# Fitting an antibody Fv to a helical face of a DUF7674 family protein

This site posed a problem of mixed chemistry. Its helices carried aromatic and aliphatic side chains, which gain from being covered, next to glutamates, which are costly to take out of water unless a polar partner meets them. The target was a DUF7674 family protein from Lactococcus taiwanensis, possibly a single domain of it, and the binder was an antibody Fv.

Target sequence: MINYDNANYVLINKFPKMREIYLEDEDYYEDLPYLFYESEFTPYIMKLIDTNSITQLKEVFEFIEKLLEMGDERLRTLVGVSVVESLFFENKFMENFEELSKLMGKHTLMEFHQCTDFKNRIENEQKK

Starting Fv: VH: QVQLVQSGAEVQKPGASVKVSCKASGYTYTYLFINWVRQATGQGLEWMGWMILNDGATGYAQKFQGRVTLTRNTSISTAYMELTSLRSEDTAVYYCATPASERLPYIQPFSYWGQGTLVTVSS VL: DIQLTQSPSSLSASVGDSVTITCRASQGINIFLAWYQQRPGKVPEVLIYAASFLQSGVPSRFSGSGSGTDFTLTISSLQPEDVATYYCQKRSPSLNTFGQGTRLEIK

Folding the sequences together gives this model.
């Protein structure tokens, strides 16, 4: 079953590069999935964008969609905060969003729309 | 409007432990990120860690990992910070603090702060 | 770990002056930086979040700018009530480090 308690395990079983990083400092990461996803998985995604690695990007967004669709509420919060929100504020990611969105499922797209809605609300508050 | 009310001042000896409570009220969202920040007299702010009150997920600053334990009692909306193996340099005011919203919580500042709890460690 | 270094550590200025406080991160932190004001004997209060967004109720003489590693807090017309220590803070799901603080005094 995919849930918050096994979030790190699911990630490292899917992506060999993440497994290598995790095992180098397992004690540090094992109780800190927010740290691991934010500090290692999100930069991995940005590197794939930098290298235009479309096949691997498709695998990444299929994985993210699976976590958001099949995970528990705690796992969805983790992914939304440490991955989606982090990517949303990366200029290079958002400059390519039209093309990257074609690789995303509906749950992933909904998370990005929520980020946009929130940002629009705080920007409107600033104009007052 | 969120309110954070902390337990009273503590005096402890070196080597002991202290547990500070933070009771939250007035929040309307599901995921309340309770952060702990300390400040020694005349010194700056030092972040210690956070806990999501409703589900117990935690994050710790590396300096405090292994010495601090964050726990909760959801039935009374209360977070706890326990610091072990106390030293004189742990003398500080300890604050709990939280963002105003669970949406995009890490771009949100700590909008609500508890009143602070003075912990004095003296031999 | 990410370290935040504020400059200057302290400053003294006159009412009406424009003052600038900088915060430098040891690694890029995008726009995930907040600024706080702590008046003597008080809890910290937020001024700016997401590098440049003014918190509701904060006077417009406060402004923030920057992204990546270099951030600035500006007070464009210093008032007597602005005597405080100012802190920058990196915000993230995993690490919420504060700068060491900048003490502001009025001449």
């Amino acid at each position: 079953m995919i849930n918050y308690d096994n979030a790190n395990y699911v990630l490292i079983n899917k992506f060999p590069k993440m497994r290598e990083i995790y095992l180098e400092d397992e004690d540090y990461y094992e109780d800190l999935p927010y740290l691991f996803y934010e500090s290692e998985f999100t930069p991995y995604i940005m590197k794939l964008i930098d290298t235009n690695s479309i096949t691997q990007l498709k695998e990444v967004f299929e994985f993210i969609e699976k976590l958001l669709e099949m995970g528990d509420e705690r796992l969805r919060t983790l992914v939304g905060v440490s991955v989606v929100e982090s990517l949303f504020f990366e200029n290079k990611f958002m400059e390519n969003f039209e093309e990257l969105s074609k690789l995303m499922g509906k749950h992933t797209l909904m998370e990005f729309h929520q980020c946009t809605d929130f940002k629009n609300r705080i920007e409107n508050e600033q104009k007052k | 409007q969120v309110q954070l009310v902390q337990s009273g001042a503590e005096v402890q000896k070196p080597g002991a432990s202290v547990k500070v409570s933070c009771k939250a009220s007035g929040y309307t969202y599901t995921y309340l990120f309770i952060n702990w920040v300390r400040q020694a007299t005349g010194q700056g702010l030092e972040w210690m860690g956070w806990m999501i009150l409703n589900d117990g997920a935690t994050g710790y600053a590396q300096k405090f990992q292994g010495r601090v334990t964050l726990t909760r009692n959801t039935s009374i909306s209360t977070a706890y910070m326990e610091l072990t193996s106390l030293r004189s340099e742990d003398t500080a005011v300890y604050y709990c603090a939280t963002p105003a919203s669970e949406r995009l919580p890490y771009i949100q500042p700590f909008s609500y702060w508890g009143q602070g709890t003075l912990v004095t460690v003296s031999s | 770990d990410i370290q935040l270094t504020q400059s200057p550590s302290s400053l003294s200025a006159s009412v009406g002056d424009s003052v600038t406080i900088t915060c430098r991160a040891s690694q890029g932190i995008n726009i995930f930086l907040a600024w706080y004001q702590q008046r003597p004997g008080k809890v910290p209060e937020v001024l700016i979040y997401a590098a440049s967004f003014l918190q509701s109720g904060v006077p417009s003489r406060f402004s923030g700018s920057g992204s990546g590693t270099d951030f600035t807090l500006t007070i464009s017309s210093l008032q007597p009530e602005d005597v405080a220590t100012y802190y920058c803070q990196k915000r993230s799901p995993s690490l919420n480090t504060f700068g060491q603080g900048t003490r502001l005094e009025i001449k």

All structures and changes in binding described here were computed, not measured. Binder residues carry HC or LC for the heavy or light chain, and residues without a prefix belong to the target. Numbering runs sequentially along each chain.

In the starting model, the HC CDR3 loop lay across Val81, Glu85, Phe89 and Phe118, while HC CDR1 and CDR2 reached Glu73 and Arg74. LC CDR1 met Phe89, LC CDR2 rested against the last helix, and LC CDR3 hydrogen bonded to Glu38. Each mutant was built on the best design so far, called the template, and compared with it.

## HC D55T

Following HC D55T, the Fv was predicted to bind the target more weakly. HC Asp55, in CDR2, had leaned against Arg74 and formed a salt bridge with it. Threonine stayed in contact and made a hydrogen bond involving the backbone, but a neutral residue probably could not make up for the lost charge pairing. The template kept its aspartate.

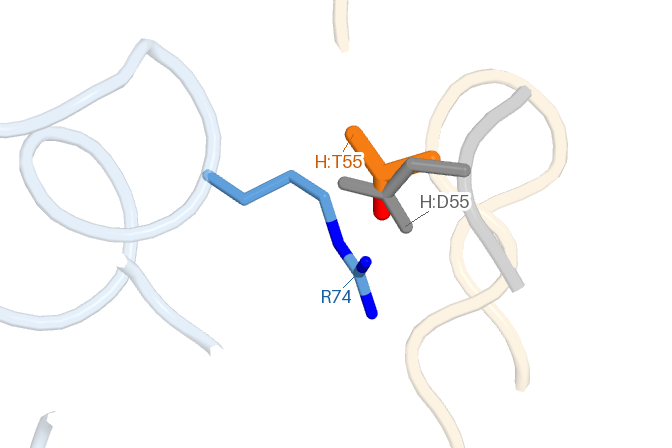
HC D55T beside target Arg74, with the old side chain in gray, the new one in orange and target residues in blue. The close-ups each come from a single predicted structure, whose polar contacts are dashed; a bond that most other predictions lack is treated as absent in the text.

## HC A57D

With HC A57D installed, the Fv was expected to be a far inferior binder. HC Ala57, also in CDR2, had rested against Tyr4. The mutant could not be placed reliably on the target, so there were no new contacts to inspect. One plausible reading was that a spot suited to a methyl group against an aromatic ring could not take a larger, charged side chain. The swap was dropped.

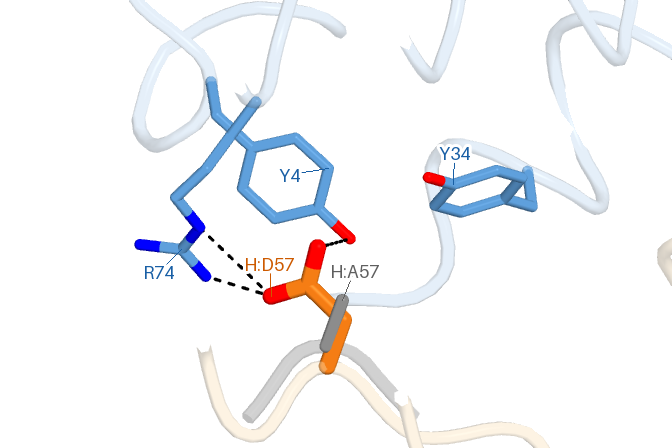
HC A57D with target Tyr4, Tyr34 and Arg74.

## HC Y31F + LC S92D

HC Y31F + LC S92D was flagged for a large predicted loss of affinity. HC Tyr31, in CDR1, had touched Glu73 and hydrogen bonded to it, while LC Ser92, in CDR3, had hydrogen bonded to Glu38.

No trustworthy model of this complex emerged, leaving only chemistry to go on. Phenylalanine lacks the tyrosine hydroxyl, and aspartate would have set a negative charge beside a glutamate. Either or both could have hurt, and neither was carried forward.

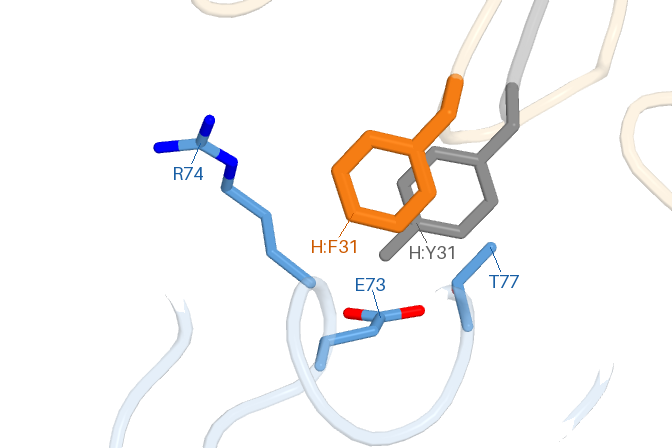
HC Y31F with target Glu73, Arg74 and Thr77.

## HC Q108L + LC S52N

For the HC Q108L + LC S52N mutant, computed binding was on par with that of the template. HC Gln108, in CDR3, had lain against Phe118, and leucine did the same. LC position 52, in CDR2, had no lasting contact with the target as serine or asparagine. The contacts were essentially unchanged, and the template stayed as it was.

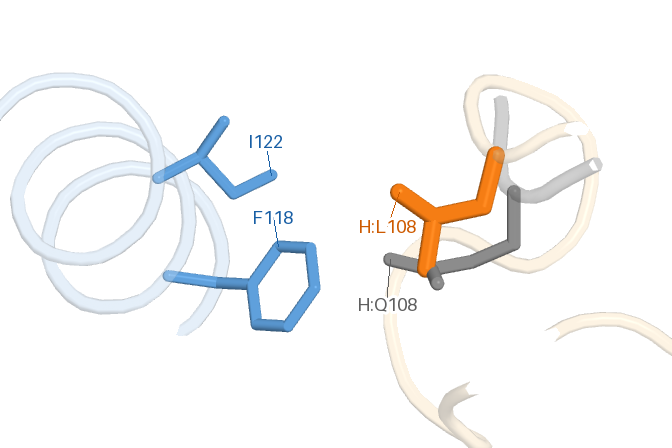
HC Q108L with target Phe118 and Ile122.

## HC L32I + LC F53Y

Following HC L32I + LC F53Y, the Fv was predicted to bind more strongly. LC Phe53, in CDR2, had covered Ile122, Glu123 and Gln126. Tyrosine preserved that packing and added a hydrogen bond to Glu123, a natural fit for a ring on a partly polar surface. HC position 32, in CDR1, made no persistent target contact before or after.

Elsewhere, HC Arg103 gained a salt bridge with Glu85, and LC Ile31 came away from Phe89. The new hydroxyl offered the most visible explanation, but the HC swap could have acted indirectly, and they were never separated. Both went into the new template.

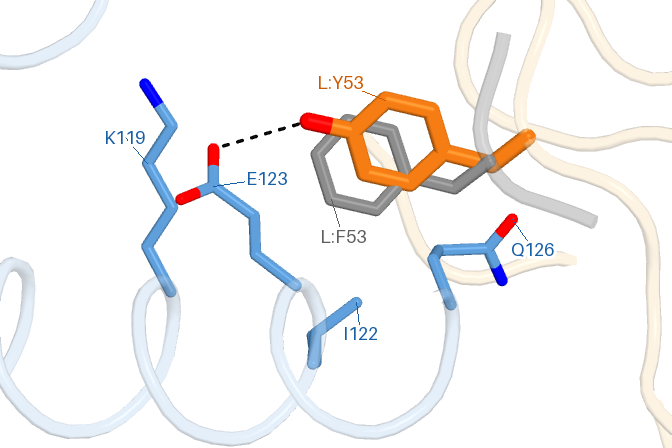
LC F53Y with target Lys119, Ile122, Glu123 and Gln126.

## HC Y106N + LC S92H

With HC Y106N + LC S92H installed, the Fv was modelled as an inferior binder. HC Tyr106, in CDR3, had sat against Glu38, Glu85 and Ser86, hydrogen bonding to Glu38 and Ser86. Asparagine retained only the bond to Ser86. LC His92 kept the serine's hydrogen bond to Glu38 and also pressed against that residue, while LC Ile31 returned to Phe89.

The cost could have come from the missing tyrosine contacts or from the bulk of histidine, and this pair alone could not tell which. Neither swap was kept.

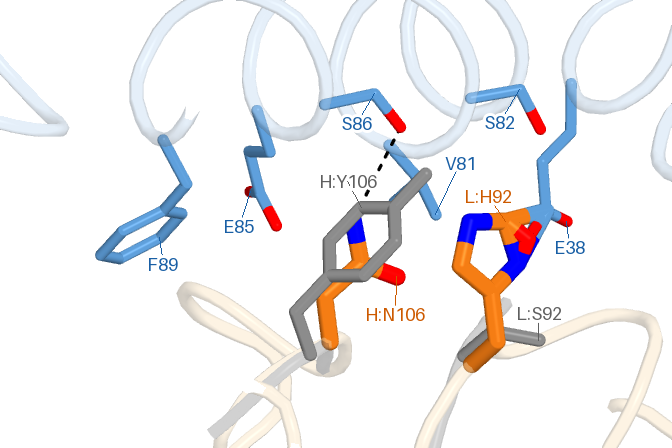
HC Y106N + LC S92H with target Glu38, Val81, Ser82, Glu85, Ser86 and Phe89.

## HC Y106S

HC Y106S was flagged for a predicted gain in affinity. Serine gave up the tyrosine's contacts with Glu38, Glu85 and Ser86 and made no stable ones of its own. New contacts appeared elsewhere: LC Lys90 formed a salt bridge with Glu38, HC Gln65 met Leu32, and LC Asp1 hydrogen bonded to Tyr28. HC Arg103 lost a hydrogen bond to Gln114.

Removing the large ring may have let the Fv settle differently and opened Glu38 to a charged partner. The tyrosine was evidently dispensable, so the preceding mutant more likely suffered from its histidine or from asparagine in particular. HC Y106S joined the template.

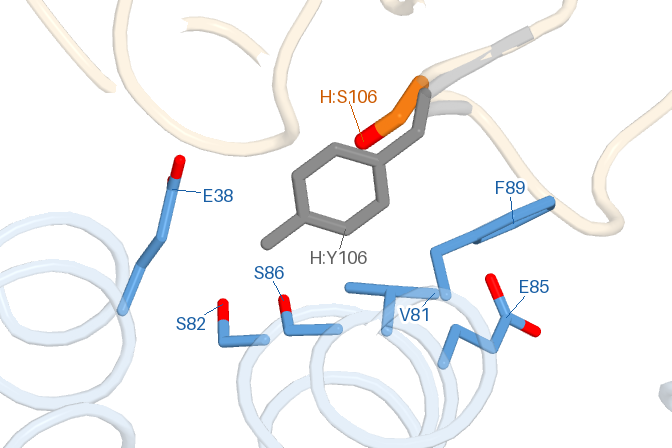
HC Y106S with target Glu38, Val81, Ser82, Glu85, Ser86 and Phe89.

## HC N54K + LC L54Q

The HC N54K + LC L54Q mutant had predicted binding about level with the template's. In HC CDR2, asparagine had made no regular target contact, and lysine only grazed Glu73. In LC CDR2, the hydrogen bond to Gln126 ran through the backbone and survived the swap, as such bonds often do. HC Gln65 lost its contact with Leu32. Putting a positive charge near a glutamate had not produced a salt bridge, and the pair was left out.

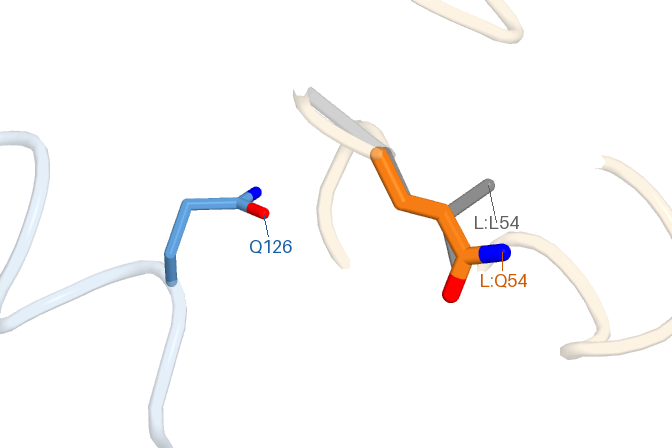
LC L54Q with target Gln126.

## HC L104D

Following HC L104D, the Fv was expected to bind more weakly. HC Leu104, in CDR3, had nestled among Glu85, Phe89, Cys115, Phe118 and Lys119, with a backbone hydrogen bond to Glu85. Aspartate held none of these contacts. HC Arg103 also lost its salt bridge with Glu85, and HC Gln65 let go of Tyr28 and Leu32, although HC Ile107 picked up Phe118.

A carboxylate was probably unwelcome in a largely nonpolar pocket with a glutamate at its edge. The leucine stayed.

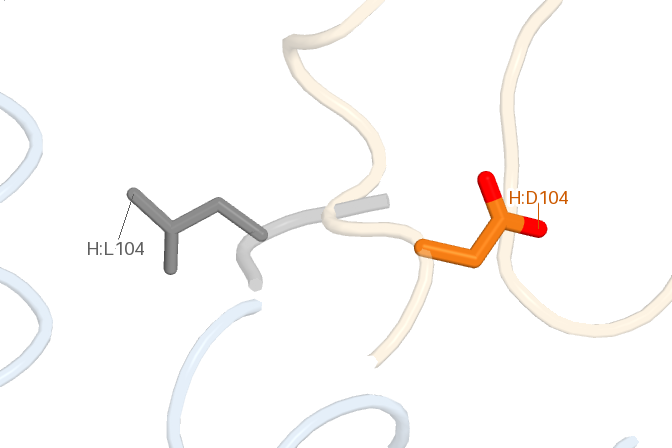
HC L104D, with the old binder laid onto the new pose and no target residue close enough to be drawn.

## HC Q108I

With HC Q108I installed, the Fv was predicted to be a poorer binder. Isoleucine touched Phe118 as glutamine had, but HC Leu104 lost Cys115 and Lys119, and HC Gln65 lost its hydrogen bond to the Tyr28 backbone. HC Arg103 regained its bond to Gln114.

Leucine had been tolerated here, albeit in a pair and on an earlier template, so hydrophobicity alone seemed an unlikely cause. Isoleucine branches closer to the backbone and may have shifted the loop. The template retained glutamine.

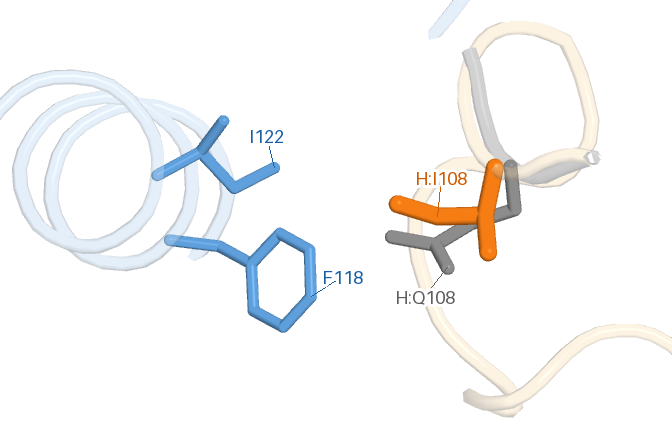
HC Q108I with target Phe118 and Ile122.

## LC S92Q

LC S92Q was flagged for a computed loss of affinity. Glutamine maintained the hydrogen bond to Glu38 and added packing against it, yet farther away HC Gln65 parted from Tyr28 and Leu32, and LC Asp1 from Tyr28. Making room for the longer side chain may have nudged the Fv off that edge of the site. The swap was discarded.

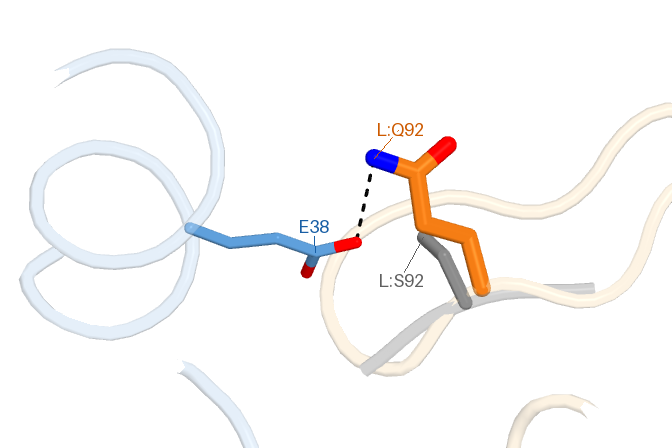
LC S92Q with target Glu38.

## LC N30V

For the LC N30V mutant, modelled binding was weaker than that of the template. LC Asn30, in CDR1, had hydrogen bonded to the backbone of Phe89. Valine, whose side chain cannot form such a bond, only brushed that residue, and the HC Gln65 contacts with Tyr28 and Leu32 disappeared. Although its neighbour was a phenylalanine, this position apparently served the polar main chain more than the ring. Valine was not adopted.

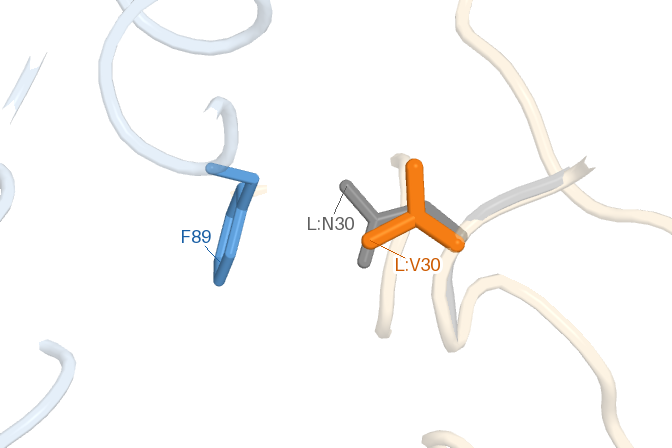
LC N30V with target Phe89.

## LC N30S

Following LC N30S, the Fv was predicted to bind less tightly. Serine also lost the bond to the Phe89 backbone and made only glancing contact. HC Gln65 left Leu32, and LC Asp1 left Tyr28. Polarity alone was not enough, presumably because serine lacked the reach or geometry of the amide. Asparagine remained in the template.

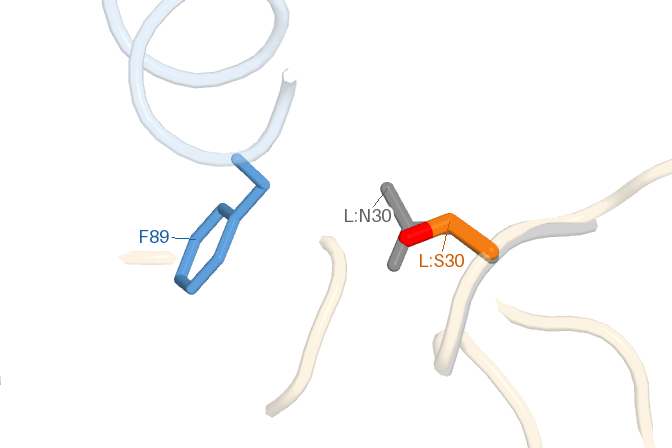
LC N30S with target Phe89.

## HC I107L + LC N30G

With HC I107L + LC N30G installed, the Fv was expected to be an inferior binder. HC Leu107, in CDR3, lay against Phe89 as isoleucine had, whereas LC Gly30 had no sustained target contact. The HC Arg103 salt bridge with Glu85 and the LC Asp1 bond to Tyr28 were also lost.

Losing the asparagine's hydrogen bond fitted the results with valine and serine, though a contribution from HC I107L could not be excluded. Both swaps were set aside.

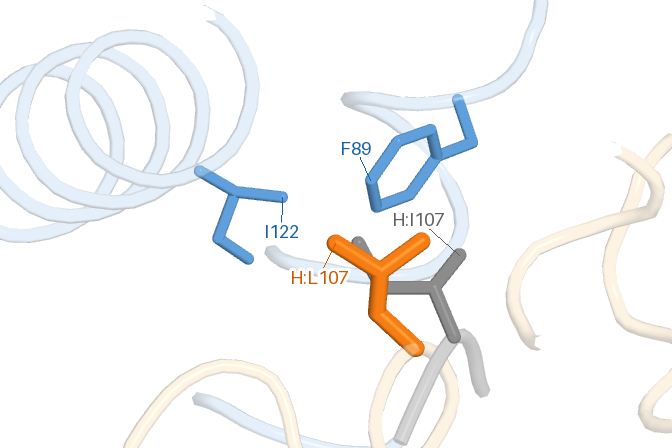
HC I107L with target Phe89 and Ile122.

## LC S92L

LC S92L was flagged for a predicted drop in affinity. Leucine surrendered the hydrogen bond to Glu38 and found no firm contact in exchange. LC Ile31 regained Phe89, but HC Gln65 lost Leu32, LC Asp1 lost Tyr28, and HC Arg103 lost its salt bridge with Glu85. Extra bulk was again a likely problem, this time without a donor for the carboxylate. The serine was retained.

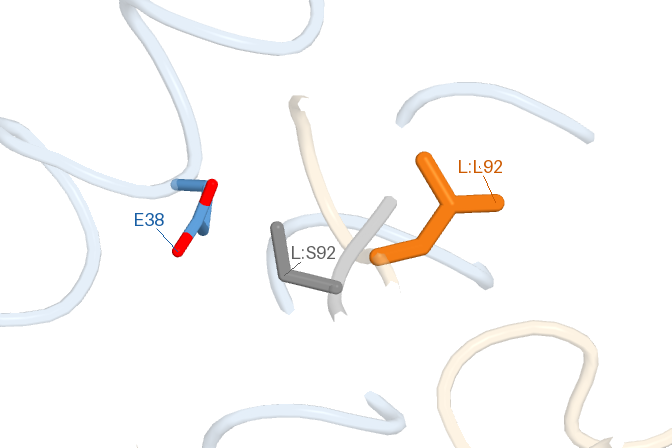
LC S92L with target Glu38.

## HC P105L

For the HC P105L mutant, predicted binding was stronger than that of the template. HC Pro105, in CDR3, had rested on Val81. Leucine kept that contact and added a backbone hydrogen bond to Glu85, while neighbouring HC Leu104 reached Phe88. Proline has no backbone NH, so replacing it plausibly supplied a donor for the glutamate and let the loop adjust.

The gain came even though HC Arg103 lost its salt bridge with Glu85, HC Gln108 left Phe118, and LC Asp1 lost its bond to Tyr28. That argued against reading too much into those same losses in earlier mutants. The swap was kept.

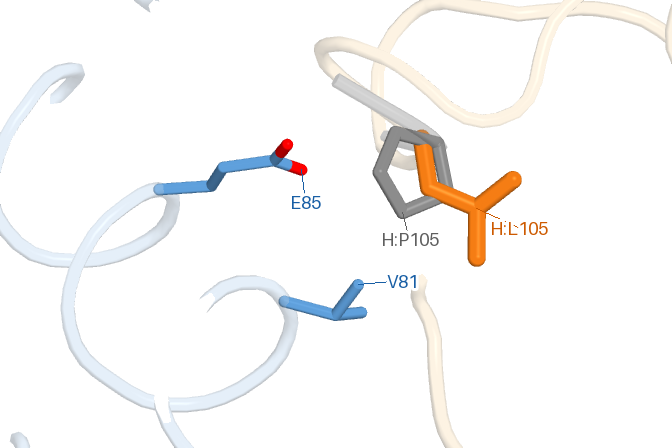
HC P105L with target Val81 and Glu85.

## The resulting Fv

The best design combined HC L32I + HC P105L + HC Y106S + LC F53Y. Its predicted binding was far better than that of the starting Fv, and its interface was modelled with confidence.

Final Fv: VH: QVQLVQSGAEVQKPGASVKVSCKASGYTYTYIFINWVRQATGQGLEWMGWMILNDGATGYAQKFQGRVTLTRNTSISTAYMELTSLRSEDTAVYYCATPASERLLSIQPFSYWGQGTLVTVSS VL: DIQLTQSPSSLSASVGDSVTITCRASQGINIFLAWYQQRPGKVPEVLIYAASYLQSGVPSRFSGSGSGTDFTLTISSLQPEDVATYYCQKRSPSLNTFGQGTRLEIK

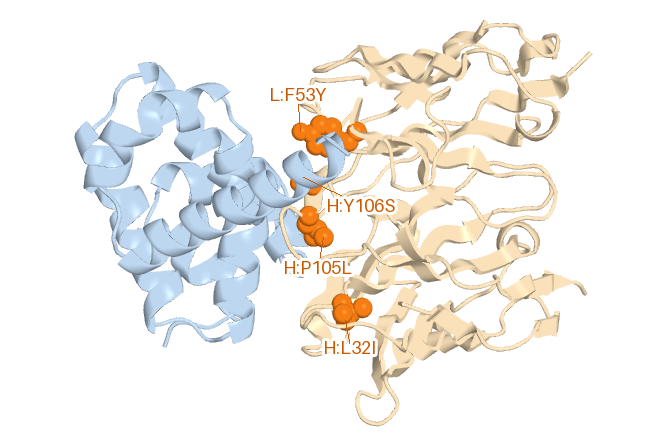
The whole final complex, with the target in pale blue, the binder in pale orange and the side chains that differ from the start as orange spheres.

## What this target wanted from a binder

The predictions favored a nonpolar HC CDR3 whose backbone satisfied Glu85. HC Leu104 occupied the patch formed by Phe88, Phe89, Cys115 and Phe118, HC Leu105 covered Val81, and HC Ile107 joined LC Phe32 on Phe89. At HC position 106, a small serine did better than a tyrosine rich in contacts.

Around that core, they favored polar side chains of a particular size: LC Asn30 for the Phe89 backbone, LC Ser92 alongside LC Ser94 for Glu38, and an acidic HC Asp55 beside Arg74. LC Tyr53 suited the last helix, although it was tested only together with HC L32I. Neither its bond to Glu123 nor the HC Asp55 salt bridge persisted in the final model, where both residues still lay against the target.

The predictions argued against aspartate at the nonpolar contacts of HC positions 57 and 104, larger side chains at LC position 92, isoleucine at HC position 108, and giving up the amide at LC position 30. They favored side chains that fitted the interface as a whole, even when those made fewer contacts of their own.